An antibody Fv against limonene-1,2-epoxide hydrolase

The starting design is an antibody Fv whose heavy and light chains both rest on limonene-1,2-epoxide hydrolase from Pseudomonadota, covering a surface of helices and adjoining loops. Every structure and outcome described here is a computed prediction, and none has been measured in the laboratory.

Target sequence: MTAPDDITALARRFFDAIEQGDIATVRAIYAPDAVIWHNTDELDSTPAENAEVLQGFIDRIRERRYENRRVDVFPGGFVQQHLLTGLHRNGQRLRLVACIVCRVSNGRITRLDEYFDSAAVAPWRA

Starting design: VH: EVQLVQSGAEVKKPGSSVKVSCKASGYTFLDHIISWVRQAPGQGLEWMGEIIPKYGNAYYAQKFQGRVTITADESTSTAYMELSSLRSEDTAVYYCARLLGVGIFVLAYWGQGTLVTVSS VL: NFMLTQPHSVSESPGKTVTISCTRSSGVSYLKRLQWYQQRPGSAPTTVIYRGIERPSGVPDRFSGSIDSSSNSASLTISGLKTEDEADYYCQSVDFIKMVFVFGGGTKLTVL

The predicted pose of the binder on its target:
């Protein structure tokens, strides 16, 4: 079982890596059989599939920031609520409020469930 | 019932432009993405681009970048696709299609198609 | 970009079964996010399978989708073939790096 302070550090490392565009660290934090899921399509993705989505996100969006991070640790995981902001390559400043629930085992994320308003995500993919 | 009704067939000369309309009904126009897909005679389907009406964002396949403009008019619930500098190889049926949902990449509802013929 | 490869044509007799393949050329497989469209002559396409295996309401259960991750491919199977099944069939997926739709080249199904 991963200690609460270790889970908090894992959460910080994970989202900091995305801010920095460090997909290699993100992939290292995922367990090999991790499942990534979004409420918008309700489909399971592998770490490799999620890494491609993240690559596209990083290519389009600069100045990525996870603002107002609120992390609540529970046995075997954490919940993070935040405001994701960024600068789209088309010049628009974008905002996405999200809630992410992660399961953690042996210092790795084994499941990531992300919840957000589906209408708000559309400009991010342009 | 979701409906997408397109403007009628057009005959155009090389070098000119065409603007095809797609009037949407049966749903909240701003909440859904509209894509444009074309099909040359005897050929397959080719995605051109799409618009997010709520935000006005459009984006395009690389092949059409610089020649295509996709717009939306909320007041008439109508999307438009304009293709400029027409060539004979742009002769095709042009379809508008609505995605099933923002995170669901299924072209679920299709317009009837608009034949654009480019001939000298 | 990746390519989706389909056979150019298939034919089979009424009552028989046909399978149409769709193979991704490279990269990570998104077979759970792959659609099949049917296009009858003179008509707009319609969805017969989405998310690899799901059948929309109103599509007969003789249409089925399957996924083979080991070969990076999806298949559309039509059993109990009827003459009205004669159409062009397209698979479609998305390049999630570039966020563009990718169609297969299409398969003409002839029912003889």
């Amino acid at each position: 079982m991963t200690a609460p302070d270790d889970i908090t550090a894992l959460a910080r490392r994970f989202f900091d890596a995305i801010e920095q565009g460090d997909i290699a660290t993100v992939r290292a934090i995922y367990a090999p059989d991790a499942v990534i899921w979004h409420n918008t399509d309700e489909l399971d993705s592998t770490p490799a599939e999620n890494a491609e989505v993240l690559q596209g996100f990083i290519d389009r969006i600069r100045e990525r920031r996870y603002e107002n991070r609120r992390v609540d640790v529970f046995p075997g995981g954490f919940v993070q609520q935040h405001l994701l902001t960024g600068l789209h390559r088309n010049g628009q400043r974008l905002r996405l409020v999200a809630c992410i629930v992660c399961r953690v085992s042996n210092g790795r994320i084994t499941r990531l469930d992300e919840y957000f308003d589906s209408a708000a995500v559309a400009p991010w993919r342009a | 019932e979701v409906q997408l009704v397109q403007s009628g067939a057009e005959v155009k000369k090389p070098g000119s432009s065409v603007k095809v309309s797609c009037k949407a009904s049966g749903y909240t126009f701003l909440d859904h993405i509209i894509s444009w897909v074309r099909q040359a005679p005897g050929q397959g389907l080719e995605w051109m681009g799409e618009i997010i009406p709520k935000y006005g964002n459009a984006y395009y396949a690389q092949k059409f970048q610089g020649r295509v403009t996709i717009t939306a008019d909320e007041s008439t619930s109508t999307a438009y696709m304009e293709l400029s500098s027409l060539r004979s190889e742009d002769t095709a049926v042009y379809y508008c299609a609505r995605l099933l949902g923002v995170g669901i990449f299924v072209l679920a509802y299709w317009g009837q198609g608009t034949l654009v013929t480019v001939s000298s | 970009n990746f390519m989706l490869t389909q056979p150019h044509s298939v034919s089979e007799s009424p009552g028989k079964t046909v399978t149409i393949s769709c193979t991704r050329s490279s990269g990570v497989s998104y077979l759970k996010r792959l659609q099949w469209y049917q296009q009858r002559p003179g008509s707009a396409p319609t969805t017969v399978i989405y998310r690899g295996i799901e059948r929309p309401s109103g599509v007969p259960d003789r249409f089925s989708g399957s996924i083979d991750s080991s070969s990076n491919s999806a298949s559309l199977t039509i059993s109990g073939l009827k003459t009205e099944d004669e159409a062009d069939y397209y698979c479609q997926s998305v390049d999630f790096i570039k966020m563009v739709f990718v169609f297969g080249g299409g398969t003409k199904l002839t029912v003889l």

Binder residues carry the prefix H: for the heavy chain or L: for the light chain, and target residues have no prefix. Numbering runs sequentially along each chain.

The heavy chain sits mainly on the target's C-terminal end. In CDR-H2, H:E50 forms a salt bridge with R125 and H:N57 hydrogen-bonds to Q92, while H:I52, H:Y55 and H:Y59 lie against A122, P123 and A126, respectively. H:F105 of CDR-H3 leans on R125.

The light chain covers a more acidic stretch. L:R24 pairs with E52, L:R33 and L:R51 hold the loop around D41, and L:V28 and L:Y30 meet the helix bearing E49 and E52. From CDR-L3, L:F96 contacts V53, L:I97 contacts E52 and R60, and L:M99 reaches R125. Each mutant is compared with the baseline, meaning the best design up to that point.

The first mutant, L:R51S in CDR-L2, ranks lower than the starting design. The arginine hydrogen-bonds to the backbone of D41 and lies against L43. Serine is probably too short to do either, though the mutant has no reliable pose in which to check this.

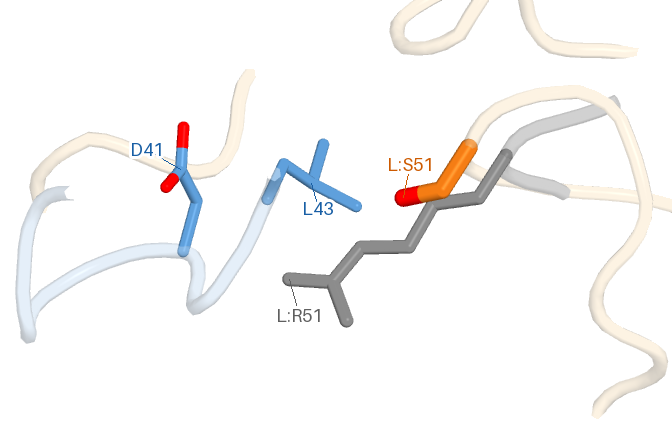
L:R51S beside D41 and L43, with the old side chain in gray, the new one in orange and target residues in blue. Throughout, dashed lines are the polar contacts of just the one model drawn; the discussion ignores those that don't recur across predictions.

Combining H:L99N in CDR-H3 with L:G27E in CDR-L1 is predicted to impair binding. H:L99 has no consistent target contact, and L:G27 only grazes E52. A glutamate there might be repelled by E52, and losing the leucine might unsettle CDR-H3, but the mutant cannot be placed with confidence and neither replacement is tested alone.

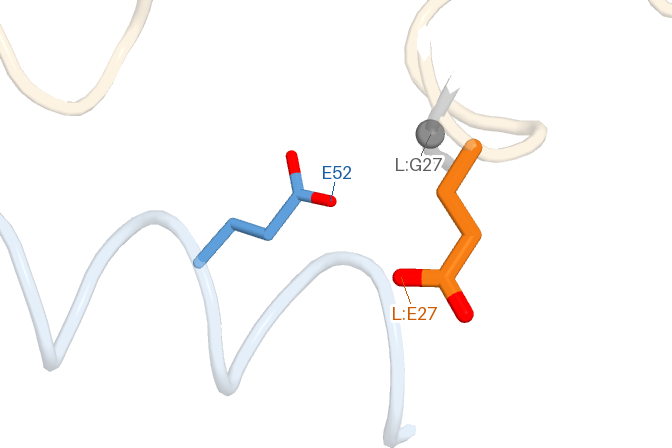
L:G27E shown with target residue E52.

With H:N57F in CDR-H2, predicted affinity rises. The asparagine's hydrogen bond to Q92 gives way to a phenyl ring resting on Q92, P123 and A126. The broader nonpolar contact plausibly outweighs the lost bond in this setting, and the mutant becomes the baseline.

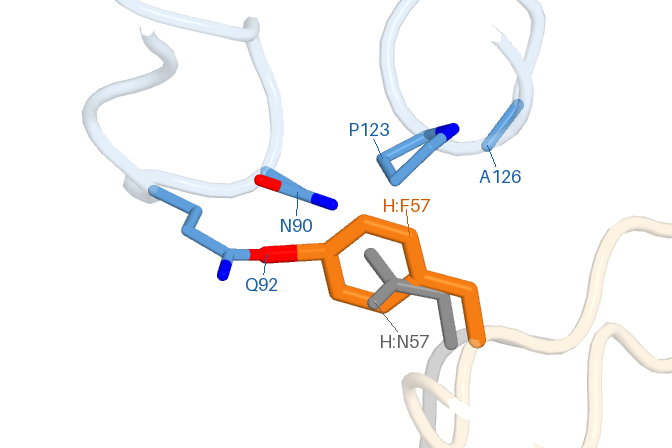
H:N57F among N90, Q92, P123 and A126.

The pair L:R33N and L:R51G, in CDR-L1 and CDR-L2, is expected to reduce affinity sharply. In the baseline, L:R33 makes a salt bridge with D41 and a hydrogen bond to S45, L:R51 bonds to the D41 backbone, and both lie against L43. No dependable pose emerges for the mutant. Asparagine and glycine lack the charge and reach that this acidic loop seems to favor, although the share due to L:R33N is unknown. Both arginines stay.

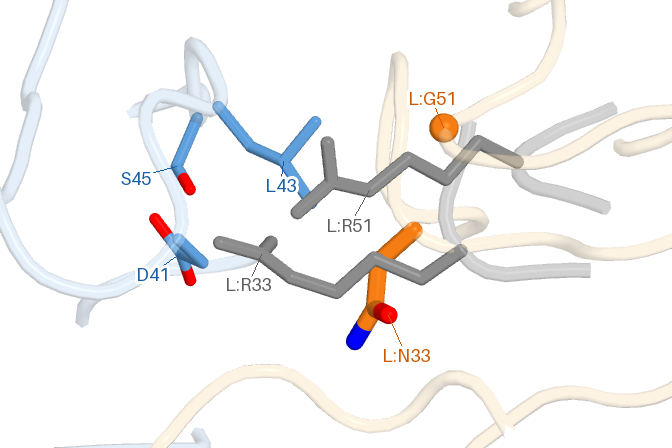
L:R33N and L:R51G next to D41, L43 and S45.

When CDR-L3 takes L:F96Y and L:I97S, the modelled interface deteriorates. Tyrosine meets V53 as phenylalanine does. The isoleucine, however, rests on E52 and bonds to R60 through its own backbone, whereas serine merely brushes E52, G56 and R60. Elsewhere, L:D95 comes close to the like charge of E52, and packing is lost between L:V28 and E52 and between H:V102 and A122. A looser fit and charge repulsion are likely contributors, and the pair is discarded.

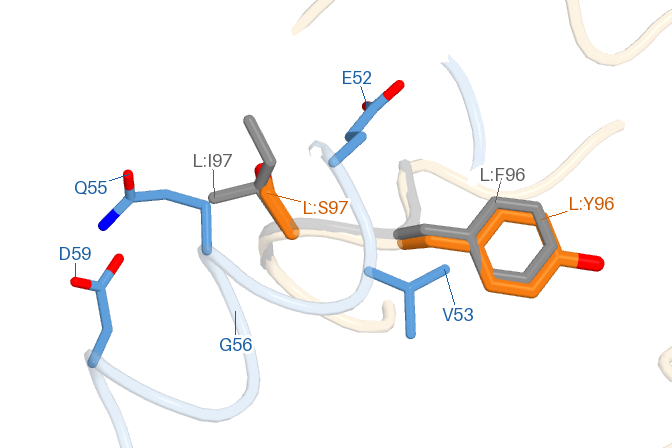
L:I97S and L:F96Y with E52, V53, Q55, G56 and D59.

L:Y30N in CDR-L1 leaves predicted affinity about the same. Asparagine sits against E49 as the tyrosine does, and nearby L:K32 gains a hydrogen bond to the backbone of D44. The aromatic ring therefore seems dispensable, but the baseline is unchanged.

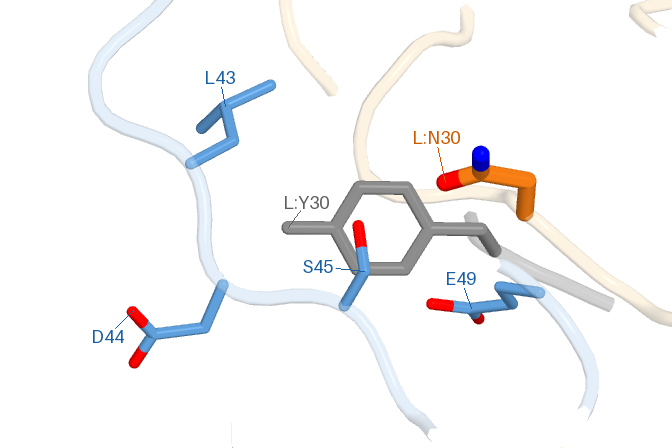
L:Y30N near L43, D44, S45 and E49.

A mutant carrying the reversion H:F57N together with L:F96Y ranks lower. H:N57 recovers its hydrogen bond to Q92 but gives up the ring's packing on Q92, P123 and A126, while L:Y96 remains on V53. The cost could come from the lost packing, from an added hydroxyl beside a nonpolar valine, or from both. Neither replacement is kept from this mutant.

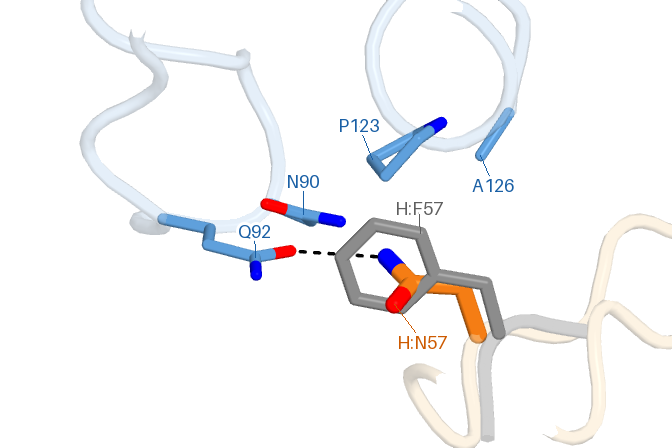
H:F57N with N90, Q92, P123 and A126.

H:F57T makes no appreciable difference to predicted binding, so the baseline stands. The small, branched threonine only skims N90, Q92 and A126, in place of the ring's fuller packing. The contacts do not explain why this loss is tolerated, and they caution against concluding that the position needs an aromatic residue.

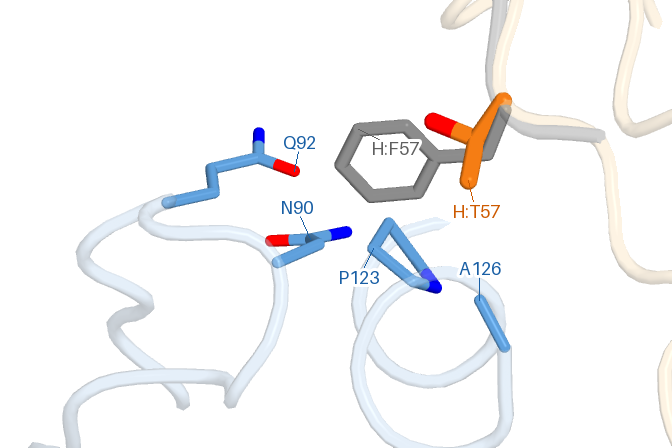
H:F57T facing N90, Q92, P123 and A126.

Joining H:I104T in CDR-H3 to L:Y30N is predicted to improve binding. H:I104 makes only glancing contact with T40 and D41, whereas H:T104 hydrogen-bonds to R125 through its backbone. R125 also gains packing from H:I33 and a bond from the backbone of H:V102, and its salt bridge with H:E50, seen in the starting design, returns. L:N30 stays on E49, while L:I97 loses its bond to R60.

Since L:Y30N alone is neutral on the same baseline, the gain points to H:I104T, at least in this pairing. The smaller, more polar side chain may let CDR-H3 settle around R125. Both replacements enter the baseline, alongside H:F57.

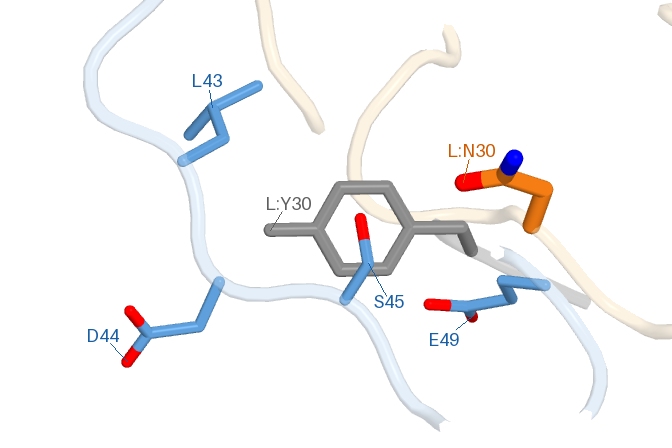
L:Y30N alongside L43, D44, S45 and E49.

H:G103M, also in CDR-H3, ranks about level with this new baseline. Glycine scarcely reaches T40, D41 and R125, while methionine lies against T40, V121 and R125. The backbone bond from H:T104 to R125 disappears, so the added packing may simply offset that loss. The glycine stays in the baseline.

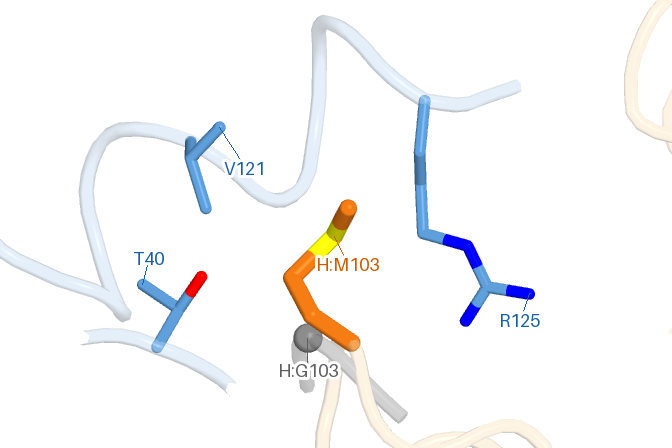
H:G103M with T40, V121 and R125.

With H:G103Y, predicted affinity is essentially unchanged, and the baseline holds. Tyrosine also fills the space by T40, V121 and R125, and it also costs the H:T104 bond. There is evidently room for a large side chain, but filling it is not enough to give a predicted gain.

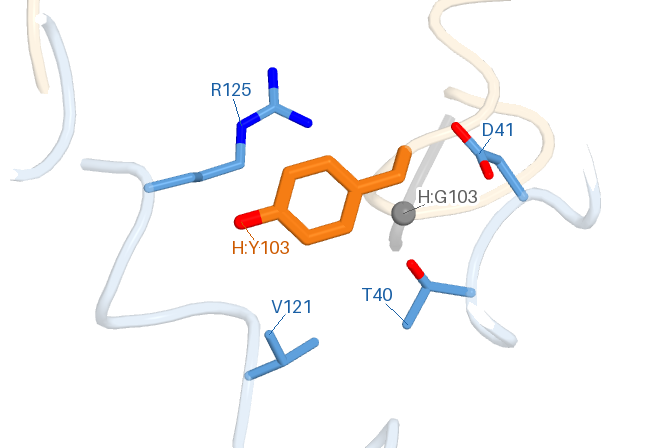
H:G103Y among T40, D41, V121 and R125.

Farther along CDR-H3, H:F105W is expected neither to enhance nor to reduce affinity. Phenylalanine and tryptophan both lean on R125. Aromatic faces generally suit the flat, charged end of an arginine, and the smaller ring appears sufficient, so H:F105 remains.

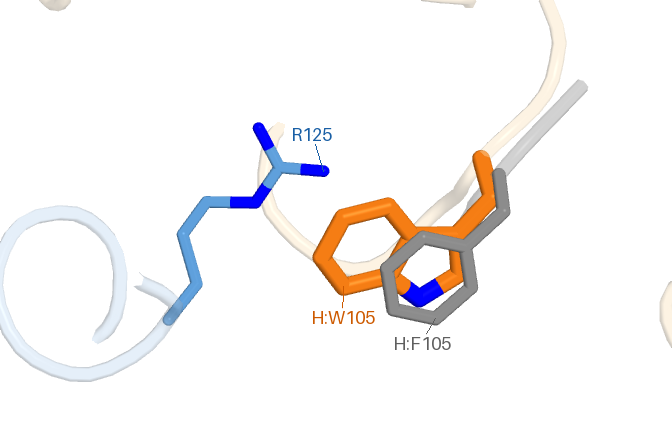
H:F105W beside R125.

Predicted affinity falls with H:Y55T in CDR-H2 and L:S29T in CDR-L1. Threonine keeps the tyrosine's contact with P123 but not its hydrogen bond to the backbone of A119, and H:F57 shifts its packing from P123 to N90. L:S29 and L:T29 alike only graze E49. The contacts suggest that the tyrosine's reach matters, though the two replacements are not separated. The baseline takes neither.

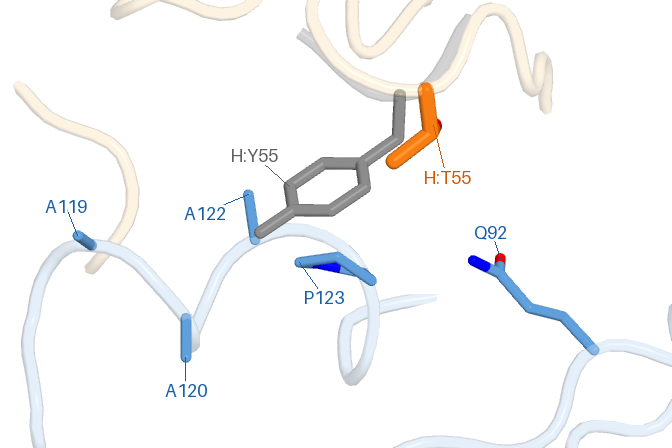
H:Y55T with Q92, A119, A120, A122 and P123.

H:F57N combined with H:G103M is expected to enhance affinity. In place of a ring on Q92 and P123, H:N57 lightly touches N90, Q92 and P123. H:M103 fills the space left by glycine and meets T40 and V121, H:Y55 gains packing on A122, and H:T104 loses its backbone bond to R125.

Because H:G103M alone is neutral on this baseline, the reversion appears to help when the methionine is present, perhaps by letting H:Y55 settle onto the helix. Phenylalanine ranks above asparagine in the starting design, so the preference at this position seems to depend on its surroundings. This mutant becomes the baseline.

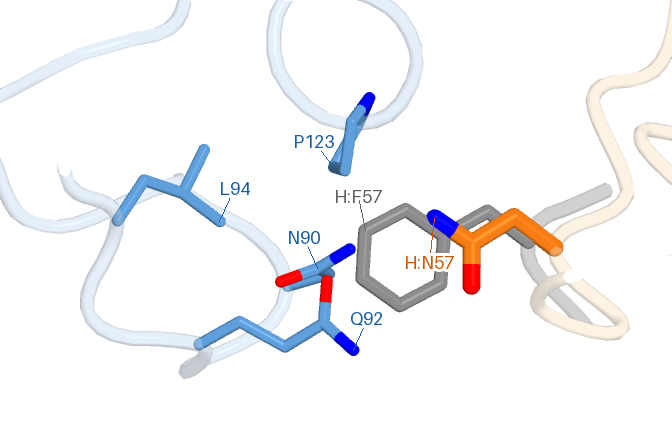
H:F57N near N90, Q92, L94 and P123.

H:E50V in CDR-H2 ranks far lower and is not retained. The glutamate forms the salt bridge with R125, and the valine mutant yields no trustworthy pose. A reasonable inference is that R125, surrounded by nonpolar binder side chains, needs a countercharge that valine cannot supply.

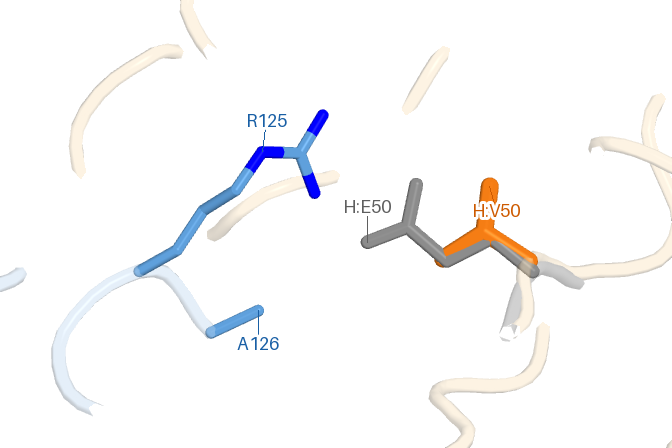
H:E50V, laid onto the earlier design's pose, with R125 and A126.

With H:T104A in CDR-H3 and L:I97M in CDR-L3, the modelled interface deteriorates greatly. Threonine lightly touches T40 and D41, while alanine has no consistent contact. Methionine lies on E52 and Q55 just as isoleucine does, and H:Y55 loses its packing on A122. These modest changes do not explain so large a drop. Both replacements remove beta-branched side chains, which may help shape their loops, but neither can be singled out, and the baseline stays.

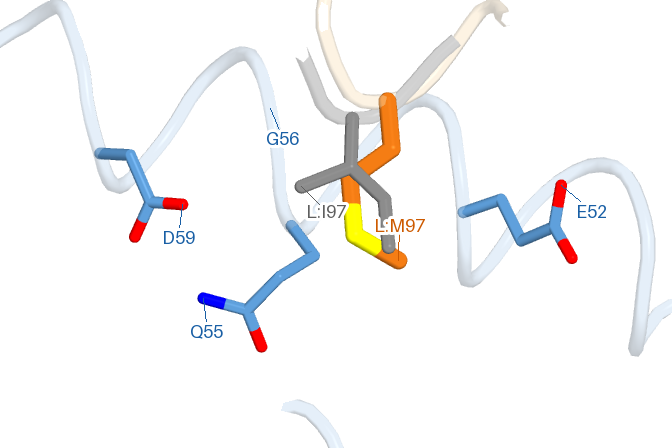
L:I97M with E52, Q55, G56 and D59.

The best design overall is the one produced by H:F57N with H:G103M. It ranks far higher than the start, and its interface is predicted with confidence. Since H:N57 is restored, it differs from the start only by H:G103M, H:I104T and L:Y30N.

Final design: VH: EVQLVQSGAEVKKPGSSVKVSCKASGYTFLDHIISWVRQAPGQGLEWMGEIIPKYGNAYYAQKFQGRVTITADESTSTAYMELSSLRSEDTAVYYCARLLGVMTFVLAYWGQGTLVTVSS VL: NFMLTQPHSVSESPGKTVTISCTRSSGVSNLKRLQWYQQRPGSAPTTVIYRGIERPSGVPDRFSGSIDSSSNSASLTISGLKTEDEADYYCQSVDFIKMVFVFGGGTKLTVL

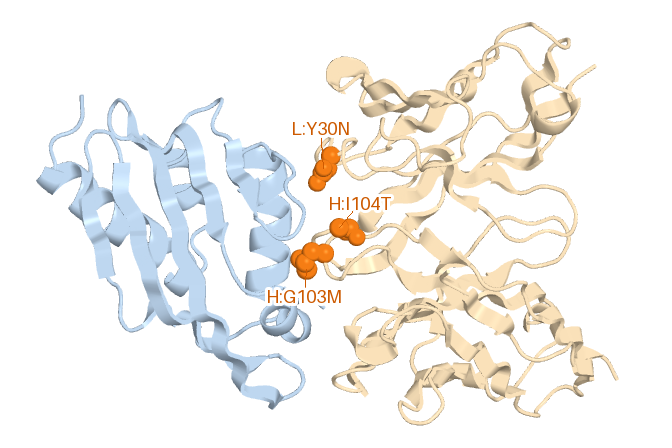
The whole final complex, with the target in pale blue, the binder in pale orange and side chains that differ from the start as orange spheres.

Against this target, the predictions favor a heavy chain that surrounds R125, with an acidic partner at H:E50, an aromatic ring at H:F105 (tryptophan serves about as well), nonpolar packing from H:I33 and a backbone bond from H:V102. They favor threonine at H:T104, probably for loop shape, and the long, hydrogen-bonding H:Y55 along A119, A122 and P123. H:M103 and H:N57 are best treated as a pair, because bulk alone brings no gain at the former and the preference at the latter varies with context.

On the light chain, the predictions favor long, positively charged side chains facing the acidic surface, especially L:R33 and L:R51 at D41, with L:K32 and L:R24 modelled against E49 and E52. Nonpolar L:V28, L:F96 and L:I97 cover the helix around E52 and V53, while L:N30 needs no ring. The changes to avoid are removing the charge of H:E50 and shortening the arginines at the D41 loop. On the less direct evidence of paired replacements, the predictions also disfavor adding negative charge near E52, shortening H:Y55 or H:T104, and altering L:F96 or L:I97.